Two-helix minibinder against a Streptomyces NUDIX hydrolase: sequential edits at a helical groove

The site examined here poses a mixed chemical problem. Most of it is a greasy surface formed by target helices, rich in leucine, isoleucine and alanine, with a few threonines and a methionine. One edge is different: a loop there carries a histidine and a glycine, which offer polar partners. A binder must cover the greasy surface closely and still satisfy the polar edge. The target is a NUDIX hydrolase from Streptomyces, and the sequence shown may be a single domain of it. The interfaces were generated by a model and the effects on binding were scored from them, so structures and outcomes alike are computed, not measured.

Target sequence: MTDPDLSELAPLANVIAETLRTTPVRHGPGGAADLICQLTINTAAYMGSELPATPGLAGHMAEVDAERQRQLAKFGDQRHPDGTGLPIYRHSANRYRDHADRAAASGVLAWRDVLLEEVHEALAESDPAALRAELVQCAAVIHAWIHDLDGREAQR

Starting binder sequence: SEEERKRLEKELEEAEKKLAKIERRMERYAEELAELYDELDDNRDIMSEKEIKKIKKEIQAVYDKLIEVVLRMYLAFRKINAIRRELAAV

Here is the predicted structure of the unmutated complex.
Amino acid sequence: MTDPDLSELAPLANVIAETLRTTPVRHGPGGAADLICQLTINTAAYMGSELPATPGLAGHMAEVDAERQRQLAKFGDQRHPDGTGLPIYRHSANRYRDHADRAAASGVLAWRDVLLEEVHEALAESDPAALRAELVQCAAVIHAWIHDLDGREAQR
Amino acid sequence: SEEERKRLEKELEEAEKKLAKIERRMERYAEELAELYDELDDNRDIMSEKEIKKIKKEIQAVYDKLIEVVLRMYLAFRKINAIRRELAAV
């Protein structure tokens, strides 16, 4: 018997405890039927709420994790300064934003433009919390681009 | 590959069998809990304070076992879903 560390499932344990508290058990044979059903339903719903709601994102996250494992095996856990926040990066961010705005207005916006704008907004950040938020947005743009590519392959 | 698909199908069958065993155990604990509640409800007015404390302790023990087995059922669900996603990619 192998039991993973169940402490990581404390939120689910709370869902189960609440189900036990709120689901009546009827007197007599078969009285646990509603409880059994509700435990199964609430456990499945909990599992569904853990998965990303965005189409394709769960699969993309698995691929990214596989690549991160390869990088860790090759390079170890790397540490680097951010290298961000210089005034020149602010100027670059403004320029890429203006380019993307013009491309959008002309009906020729490309994924390249979207990604470059977002990357340069991240490069312009000197505050670690703001930088982190911009990097999350970069990752979201990359996911959306991959999702679009996957949609084209499905139509081949 | 065909070899990977066959291996994954075998893993899925084994995981589904394990889930079925866990589900039966969950059902048994839930039924035991219901029986303990019935015993308390049927006999409360003729039970001593000591007897009430004893049955409440038994109820708590089954309650704790039920929580644990449902957590294991969740883990079995996750494993089955992961295997199914791998099969869809093959």
């Amino acid at each position: 018997m192998t039991d993973p560390d169940l402490s990581e499932l404390a939120p689910l344990a709370n869902v189960i405890a609440e189900t036990l508290r709120t689901t009546p058990v009827r007197h007599g044979p078969g009285g646990a039927a509603d409880l059994i059903c509700q435990l199964t339903i609430n456990t499945a719903a909990y599992m569904g709420s853990e998965l990303p709601a965005t189409p394709g994102l769960a699969g993309h996250m698995a691929e990214v994790d596989a690549e991160r494992q390869r990088q860790l095996a090759k390079f170890g856990d790397q540490r680097h300064p951010d290298g961000t926040g210089l005034p020149i990066y602010r100027h670059s961010a403004n320029r890429y934003r203006d380019h993307a705005d013009r491309a959008a207005a002309s009906g020729v916006l490309a994924w390249r433009d979207v990604l470059l704008e977002e990357v340069h907004e991240a490069l312009a950040e000197s505050d670690p919390a703001a930088l982190r938020a911009e990097l999350v947005q970069c990752a979201a743009v990359i996911h959306a681009w991959i999702h679009d590519l996957d949609g084209r392959e499905a139509q081949r | 590959s065909e070899e990977e698909r066959k291996r994954l199908e075998k893993e899925l069958e084994e995981a589904e069998k394990k889930l079925a065993k866990i589900e039966r155990r969950m059902e048994r604990y839930a039924e035991e809990l219901a029986e303990l509640y019935d015993e308390l409800d049927d006999n409360r007015d003729i039970m001593s304070e000591k007897e009430i404390k004893k049955i409440k302790k038994e109820i708590q023990a089954v309650y704790d076992k039920l929580i644990e087995v449902v957590l294991r059922m969740y883990l079995a669900f996750r494993k089955i879903n992961a295997i199914r996603r791998e099969l869809a990619a093959v």

The binder is a 90-residue minibinder that meets the target with two helices. In the starting model, binder helix 1 placed Met26, Glu27 and Ala30 against target Leu39 and Ile36, while binder Asp38 and Asp42 hydrogen-bonded to target His27. Binder helix 2 supplied most of the greasy contact, through Leu66, Ile67, Val70, Leu71, Met73, Tyr74, Leu75 and Phe77. Its Arg72 formed a salt bridge with target Asp3. Each round below was compared with the baseline, meaning the best design so far.

1. Round 1 tested A34I on binder helix 1. Taken alone, the A34I variant was predicted to bind the target far less tightly than the baseline, which was kept. The original Ala34 made only slight contact with target Val25 and Ala32. With isoleucine there, the model gave no trustworthy placement of the binder, so no new contacts can be read. A likely reason is that the bulkier side chain did not fit where a small one had sat close to the target.

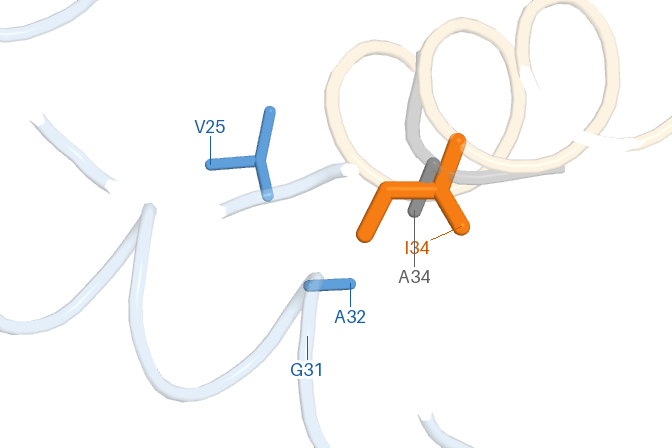
Close-up of A34I with target residues Val25, Gly31 and Ala32; the old side chain is gray, the new one orange and the target's residues blue. Dashes in these pictures mark polar contacts in a single prediction; only those that persist from model to model count as bonds in the text.

2. Round 2 tested A30T, one helical turn earlier on helix 1. The edit appeared strongly detrimental to predicted binding, and the baseline stood. Ala30 had rested against target Ile36. The threonine variant produced no reliable pose, so the fate of that contact is unknown. Threonine is both larger and more polar than alanine, and either property may have suited the greasy Ile36 poorly.

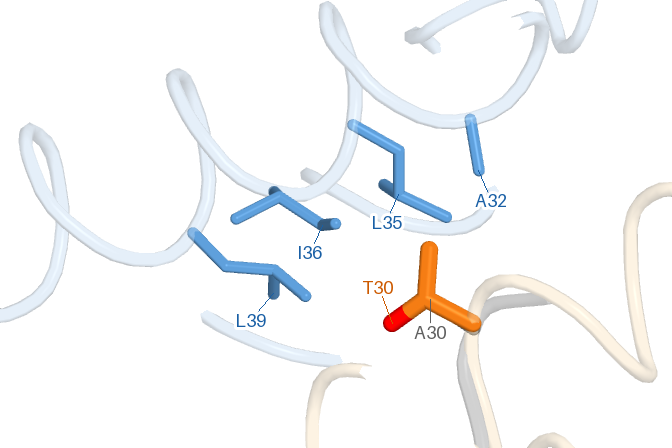
Close-up of A30T with target residues Ala32, Leu35, Ile36 and Leu39.

3. Round 3 tested E31V, next to Ala30 on helix 1. For variant E31V, the predicted affinity change was a loss, plain but not extreme, and the edit was dropped. Glu31 had only grazed target Ala32, and Val31 did the same. Binder Val70 even gained a contact with target Thr43. The contacts therefore do not explain the result.

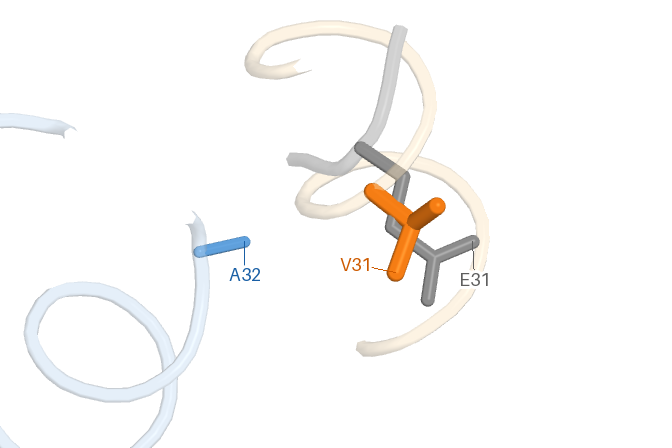
Close-up of E31V with target residue Ala32.

4. Round 4 tested R72Y on helix 2, near the start of the target chain. Taken alone, the R72Y variant was predicted to bind the target more tightly than the baseline, and it became the new baseline. Arg72 had formed a salt bridge with target Asp3. Tyr72 gave that up and lay against target Met1 and Pro4 instead. Elsewhere, binder Val70 gained contact with Thr43 and Phe77 with Ala44, while Tyr74 lost its hydrogen bond to Glu50. The aromatic ring probably suited the nonpolar Met1 and Pro4 well enough to repay the lost charge pairing.

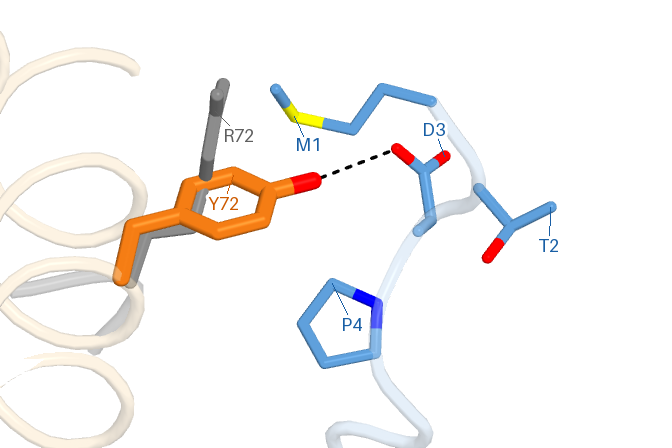
Close-up of R72Y with target residues Met1, Thr2, Asp3 and Pro4.

5. Round 5 combined E31D on helix 1 with Y63K and F77W on helix 2. E31D/Y63K/F77W appeared beneficial to predicted binding, and all three edits were carried forward. Asp31 still made only light contact, now with target Ala32 and Ile36. Lys63 kept the contact with Leu20 that Tyr63 had made. Trp77 held Thr43, Ala44 and Met47, as Phe77 had, and added Thr40. Binder Ile67 also gained Ala13 and Ala17, whereas Met26 lost Leu39 and Asn81 lost Met47. The larger aromatic surface of tryptophan may have helped, but the round cannot separate the three edits.

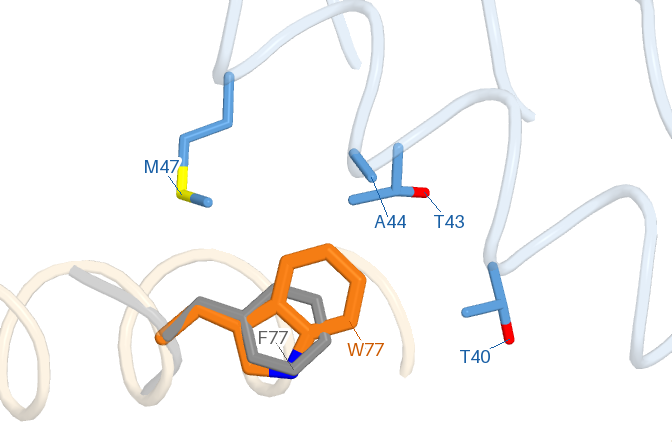
Close-up of F77W, the old binder laid onto the new pose, with target residues Thr40, Thr43, Ala44 and Met47.

6. Round 6 combined D38E on helix 1 with K63R and N81Q on helix 2. For variant D38E/K63R/N81Q, the predicted affinity change was a large loss, and the baseline was kept. Glu38 preserved Asp38's contact with target His27 and its hydrogen bond to the backbone of Gly28. Arg63 stayed against Leu20, and Gln81 reached Leu51 where Asn81 had only brushed Met47. The hydrogen bond to His27 passed from binder Asp42 to Asp41. With so much preserved, the contacts give no clear account of so large a drop, and none of the three edits can be singled out.

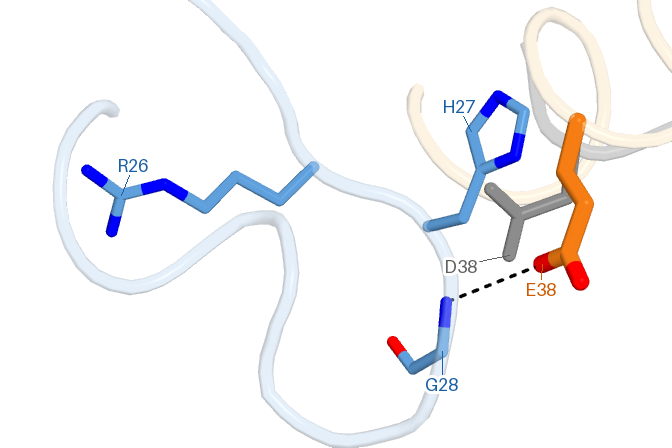
Close-up of D38E with target residues Arg26, His27 and Gly28.

7. Round 7 paired I67F with A89L, both on helix 2. Together, the I67F/A89L changes were predicted to make the design bind the target far less tightly than the baseline, which stayed in place. Ile67 had sat among target Ala13, Ile16, Ala17 and Leu20; Phe67 kept all but Ala17. Position 89 had no steady target contact before or after. Nearby, binder Lys63 lost Leu20, Leu71 lost Ala13 and Leu75 lost Leu9. The larger ring may have disturbed its neighbors' fit, although A89L was not tested separately.

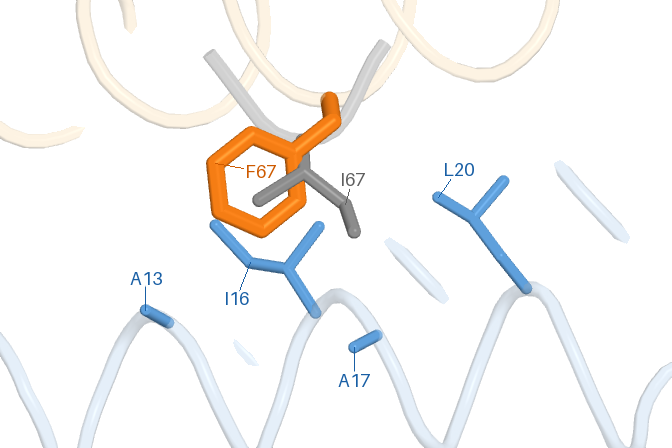
Close-up of I67F with target residues Ala13, Ile16, Ala17 and Leu20.

8. Round 8 combined A30F and A34F on helix 1 with W77Y on helix 2. A30F/A34F/W77Y appeared strongly detrimental to predicted binding, and none of it was retained. In the baseline, Ala30 touched target Ile36, Ala34 touched Ala32, and Trp77 covered Thr40, Thr43, Ala44 and Met47. The variant yielded no dependable pose, so its contacts remain unknown. Two bulky rings in place of alanines probably crowded helix 1, in keeping with rounds 1 and 2. The share owed to W77Y is unclear.

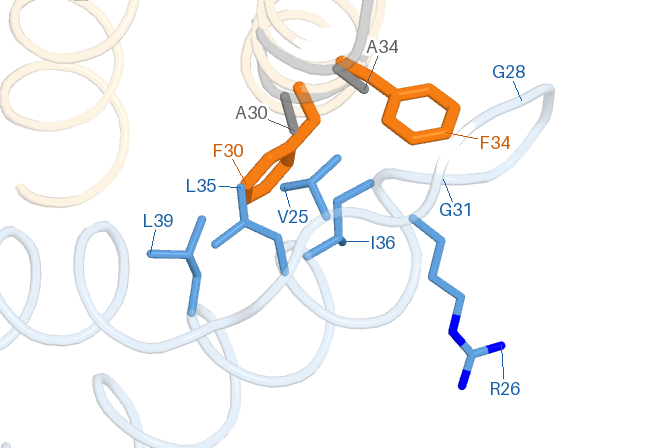
Close-up of A34F and A30F, the variant laid onto the earlier design's pose, with target residues Val25, Arg26, Gly28, Gly31, Leu35, Ile36 and Leu39.

9. Round 9 paired L71F with R85E on helix 2. For variant L71F/R85E, the predicted affinity change was a large loss, and the baseline was unchanged. Leu71 had been surrounded by target Leu9, Leu12, Ala13 and Ile16, while Arg85 had no lasting target contact. No credible pose emerged for the pair. Phenylalanine is as greasy as this pocket but larger than leucine, so a poor fit is one possible reason.

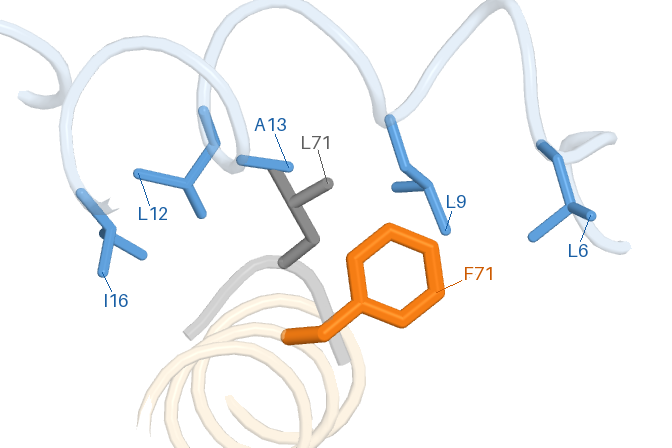
Close-up of L71F with target residues Leu6, Leu9, Leu12, Ala13 and Ile16.

10. Round 10 tested V70S on helix 2. Taken alone, the V70S variant was predicted to bind the target far less tightly than the baseline, so valine remained. Val70 had touched target Ile16, Leu39 and Thr43. The serine variant gave no pose firm enough to interpret. Serine is smaller and polar, so it probably could not replace valine's greasy contact with Ile16 and Leu39.

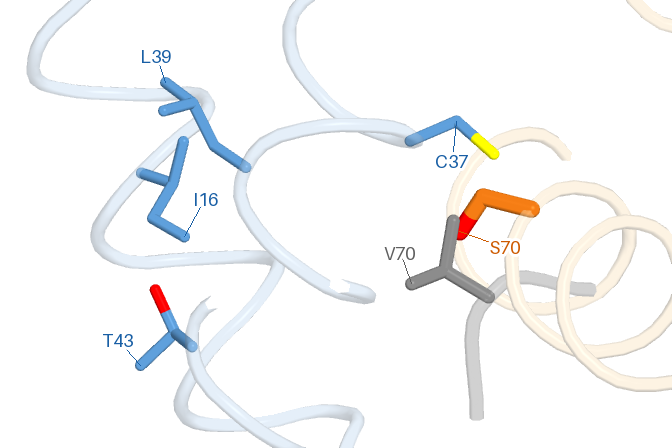
Close-up of V70S with target residues Ile16, Cys37, Leu39 and Thr43.

11. Round 11 tested K63L on helix 2. The edit appeared inconsequential for predicted binding, and the baseline kept its lysine. Both Lys63 and Leu63 lay against target Leu20. The one recorded change elsewhere was that binder Leu66 lost its contact with Leu39. The carbon chain of lysine may already have served Leu20 about as well as leucine did.

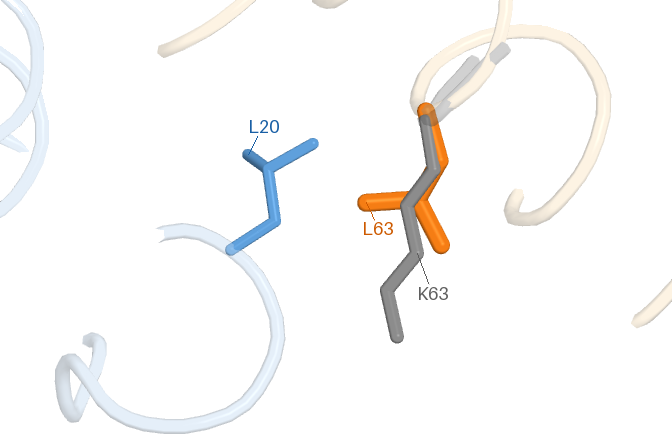
Close-up of K63L with target residue Leu20.

12. Round 12 combined Y37E on helix 1 with V70A and R84K on helix 2. For variant Y37E/V70A/R84K, the predicted affinity change was a large loss, and the baseline held. Glu37 still touched target Val25, as Tyr37 had, and position 84 had no steady contact either way. Ala70 kept Ile16 but lost Leu39 and Thr43. Binder Leu66 also lost Leu39, and Asp42 lost its hydrogen bond to His27, while Met26 gained Leu39 and Ala34 gained Val25. Alanine's smaller side chain likely accounts for the contacts missing at position 70, but the overall loss belongs to the combination.

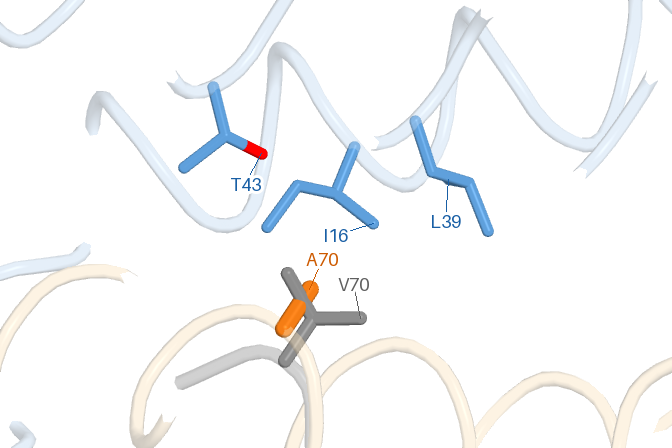
Close-up of V70A with target residues Ile16, Leu39 and Thr43.

13. Round 13 tested L71A on helix 2. Taken alone, the L71A variant was predicted to bind the target less tightly than the baseline, a plain loss, and leucine was kept. Leu71 had filled the space between target Leu9, Leu12, Ala13 and Ile16. Ala71 only skimmed Leu6, Leu9, Leu12 and Ile16, and binder Leu66 lost Leu39. The shorter side chain probably left part of this greasy pocket unfilled.

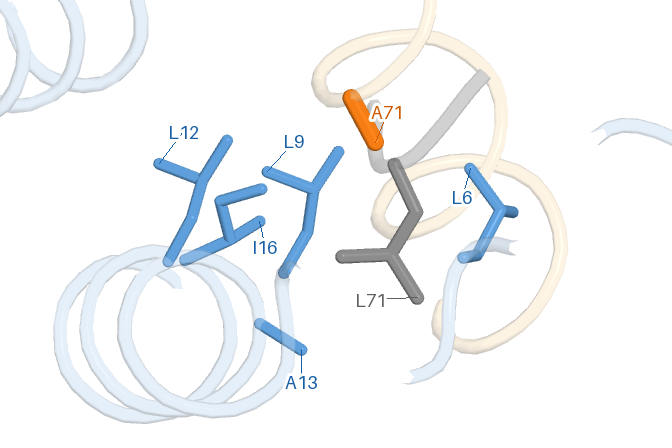
Close-up of L71A with target residues Leu6, Leu9, Leu12, Ala13 and Ile16.

14. Round 14 combined K63W, W77V and N81V, all on helix 2. K63W/W77V/N81V appeared strongly detrimental to predicted binding, and the baseline was retained. Trp63 kept target Leu20 and added Ala17 and Arg21. Val77, however, touched only Met47, losing the Thr40, Thr43 and Ala44 contacts of Trp77. Val81 lost the faint touch on Met47 that Asn81 had made. Valine's much smaller surface at position 77 may have cost more than Trp63 gained, though the edits were not separated.

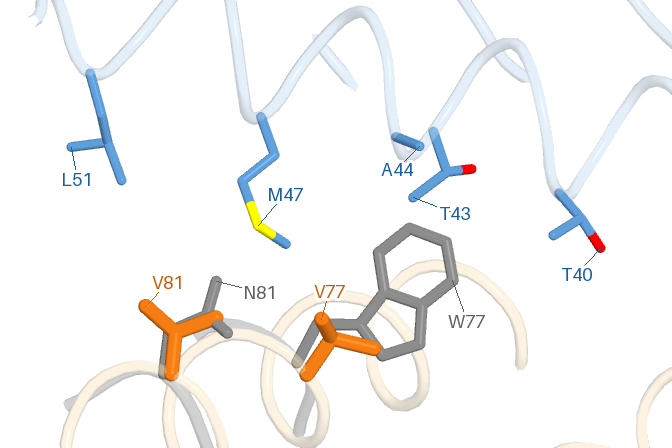
Close-up of W77V and N81V with target residues Thr40, Thr43, Ala44, Met47 and Leu51.

15. Round 15 paired D31E on helix 1 with R78K on helix 2. For variant D31E/R78K, the predicted affinity change was nil, and the baseline was left as it was. Glu31 grazed target Ala32 but no longer Ile36, and Lys78 brushed Met47 just as Arg78 had. Binder Tyr72 gained a contact with Pro4. Both edits preserved charge at positions with little target contact, which may be why they mattered so little together.

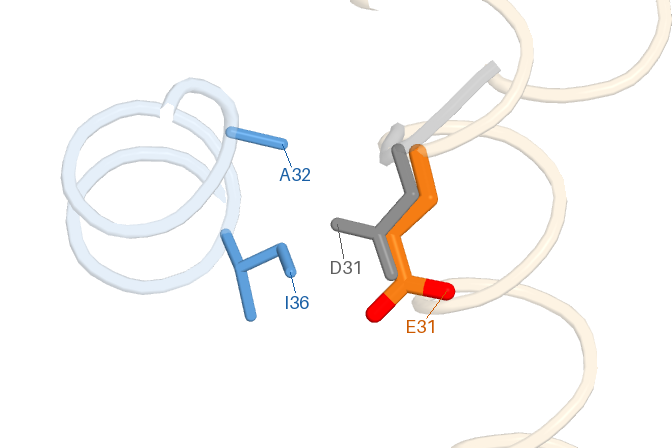
Close-up of D31E with target residues Ala32 and Ile36.

16. Round 16 paired Y37M on helix 1 with L66I on helix 2. Together, the Y37M/L66I changes were predicted to make the design bind the target more tightly than the baseline, and both were carried forward. Met37 kept Tyr37's contact with target Val25, and Ile66 kept Leu66's contacts with Leu20 and Leu39. Binder Met26 regained Leu39, and Tyr72 gained Pro4. These added nonpolar contacts may have contributed, but the pair does not show which edit mattered.

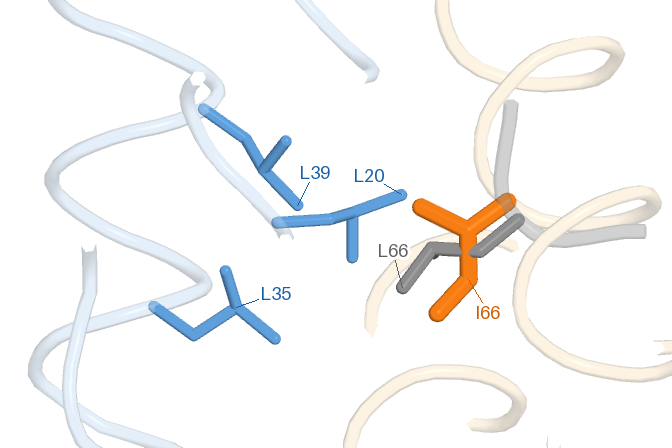
Close-up of L66I with target residues Leu20, Leu35 and Leu39.

17. Round 17 paired L71Q with M73R on helix 2. L71Q/M73R appeared strongly detrimental to predicted binding, and the baseline survived. Leu71 had touched target Leu6, Leu9, Leu12, Ala13 and Ile16, and Met73 had touched Thr43. No believable pose was obtained for the variant. Placing a polar and a charged side chain on this largely greasy face probably carried a cost, though the two edits cannot be told apart.

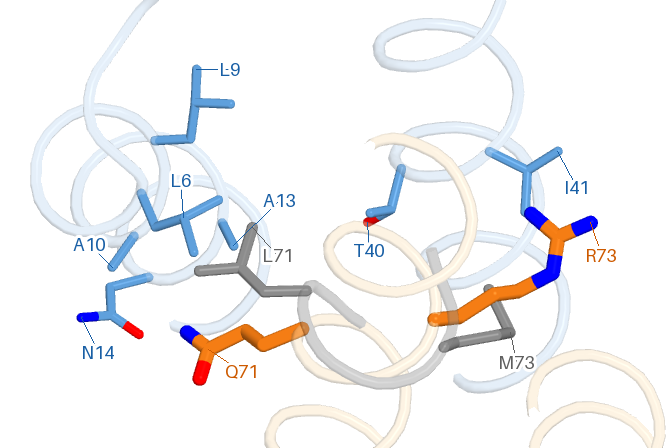
Close-up of L71Q and M73R with target residues Leu6, Leu9, Ala10, Ala13, Asn14, Thr40 and Ile41.

The best design overall was the one from round 16. It carried E31D, Y37M, Y63K, L66I, R72Y and F77W, and it was predicted to bind far more tightly than the starting design.

Final binder sequence: SEEERKRLEKELEEAEKKLAKIERRMERYADELAELMDELDDNRDIMSEKEIKKIKKEIQAVKDKIIEVVLYMYLAWRKINAIRRELAAV

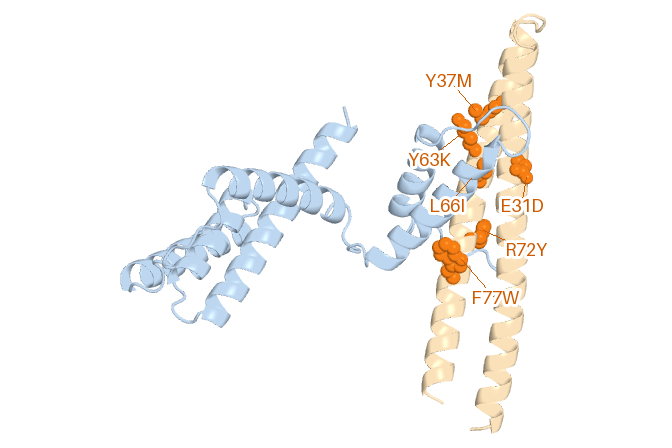
The whole final complex, with the target in pale blue, the binder in pale orange and the side chains that differ from the start as orange spheres.

What this target wants from a binder, as far as the predictions go, is a closely fitted greasy face on helix 2. Leu71 sat at its center: trimming it to alanine alone was unfavorable, and the pairs that introduced phenylalanine or glutamine there also did poorly. Position 70 favored valine over serine, and alanine did no better within a combination. Isoleucine served at 67 and 66, although the phenylalanine tried at 67 came with a second edit. A broad aromatic at 77 looked useful against Thr40, Thr43, Ala44 and Met47, but tryptophan was never tested there alone. Tyrosine at 72 had clearer support, since it improved on arginine by itself beside Pro4.

Helix 1 called for restraint. Positions 30 and 34 favored alanine, and single edits to threonine and isoleucine, respectively, were strongly unfavorable. Position 31 accepted either acid in combination but not valine alone. At the polar edge, Asp38 and Asp42 met His27 and Gly28. Glutamate at 38 appeared only in a losing combination, so keeping aspartate is the cautious choice. Position 63 was more forgiving, with lysine and leucine predicted to be equivalent.

The predictions therefore favor filling the greasy groove with well-sized nonpolar side chains, keeping alanine where helix 1 runs close, and leaving the acids beside His27 in place. They advise against bulk at positions 30 and 34, and against shrinking or adding polarity at positions 70 and 71.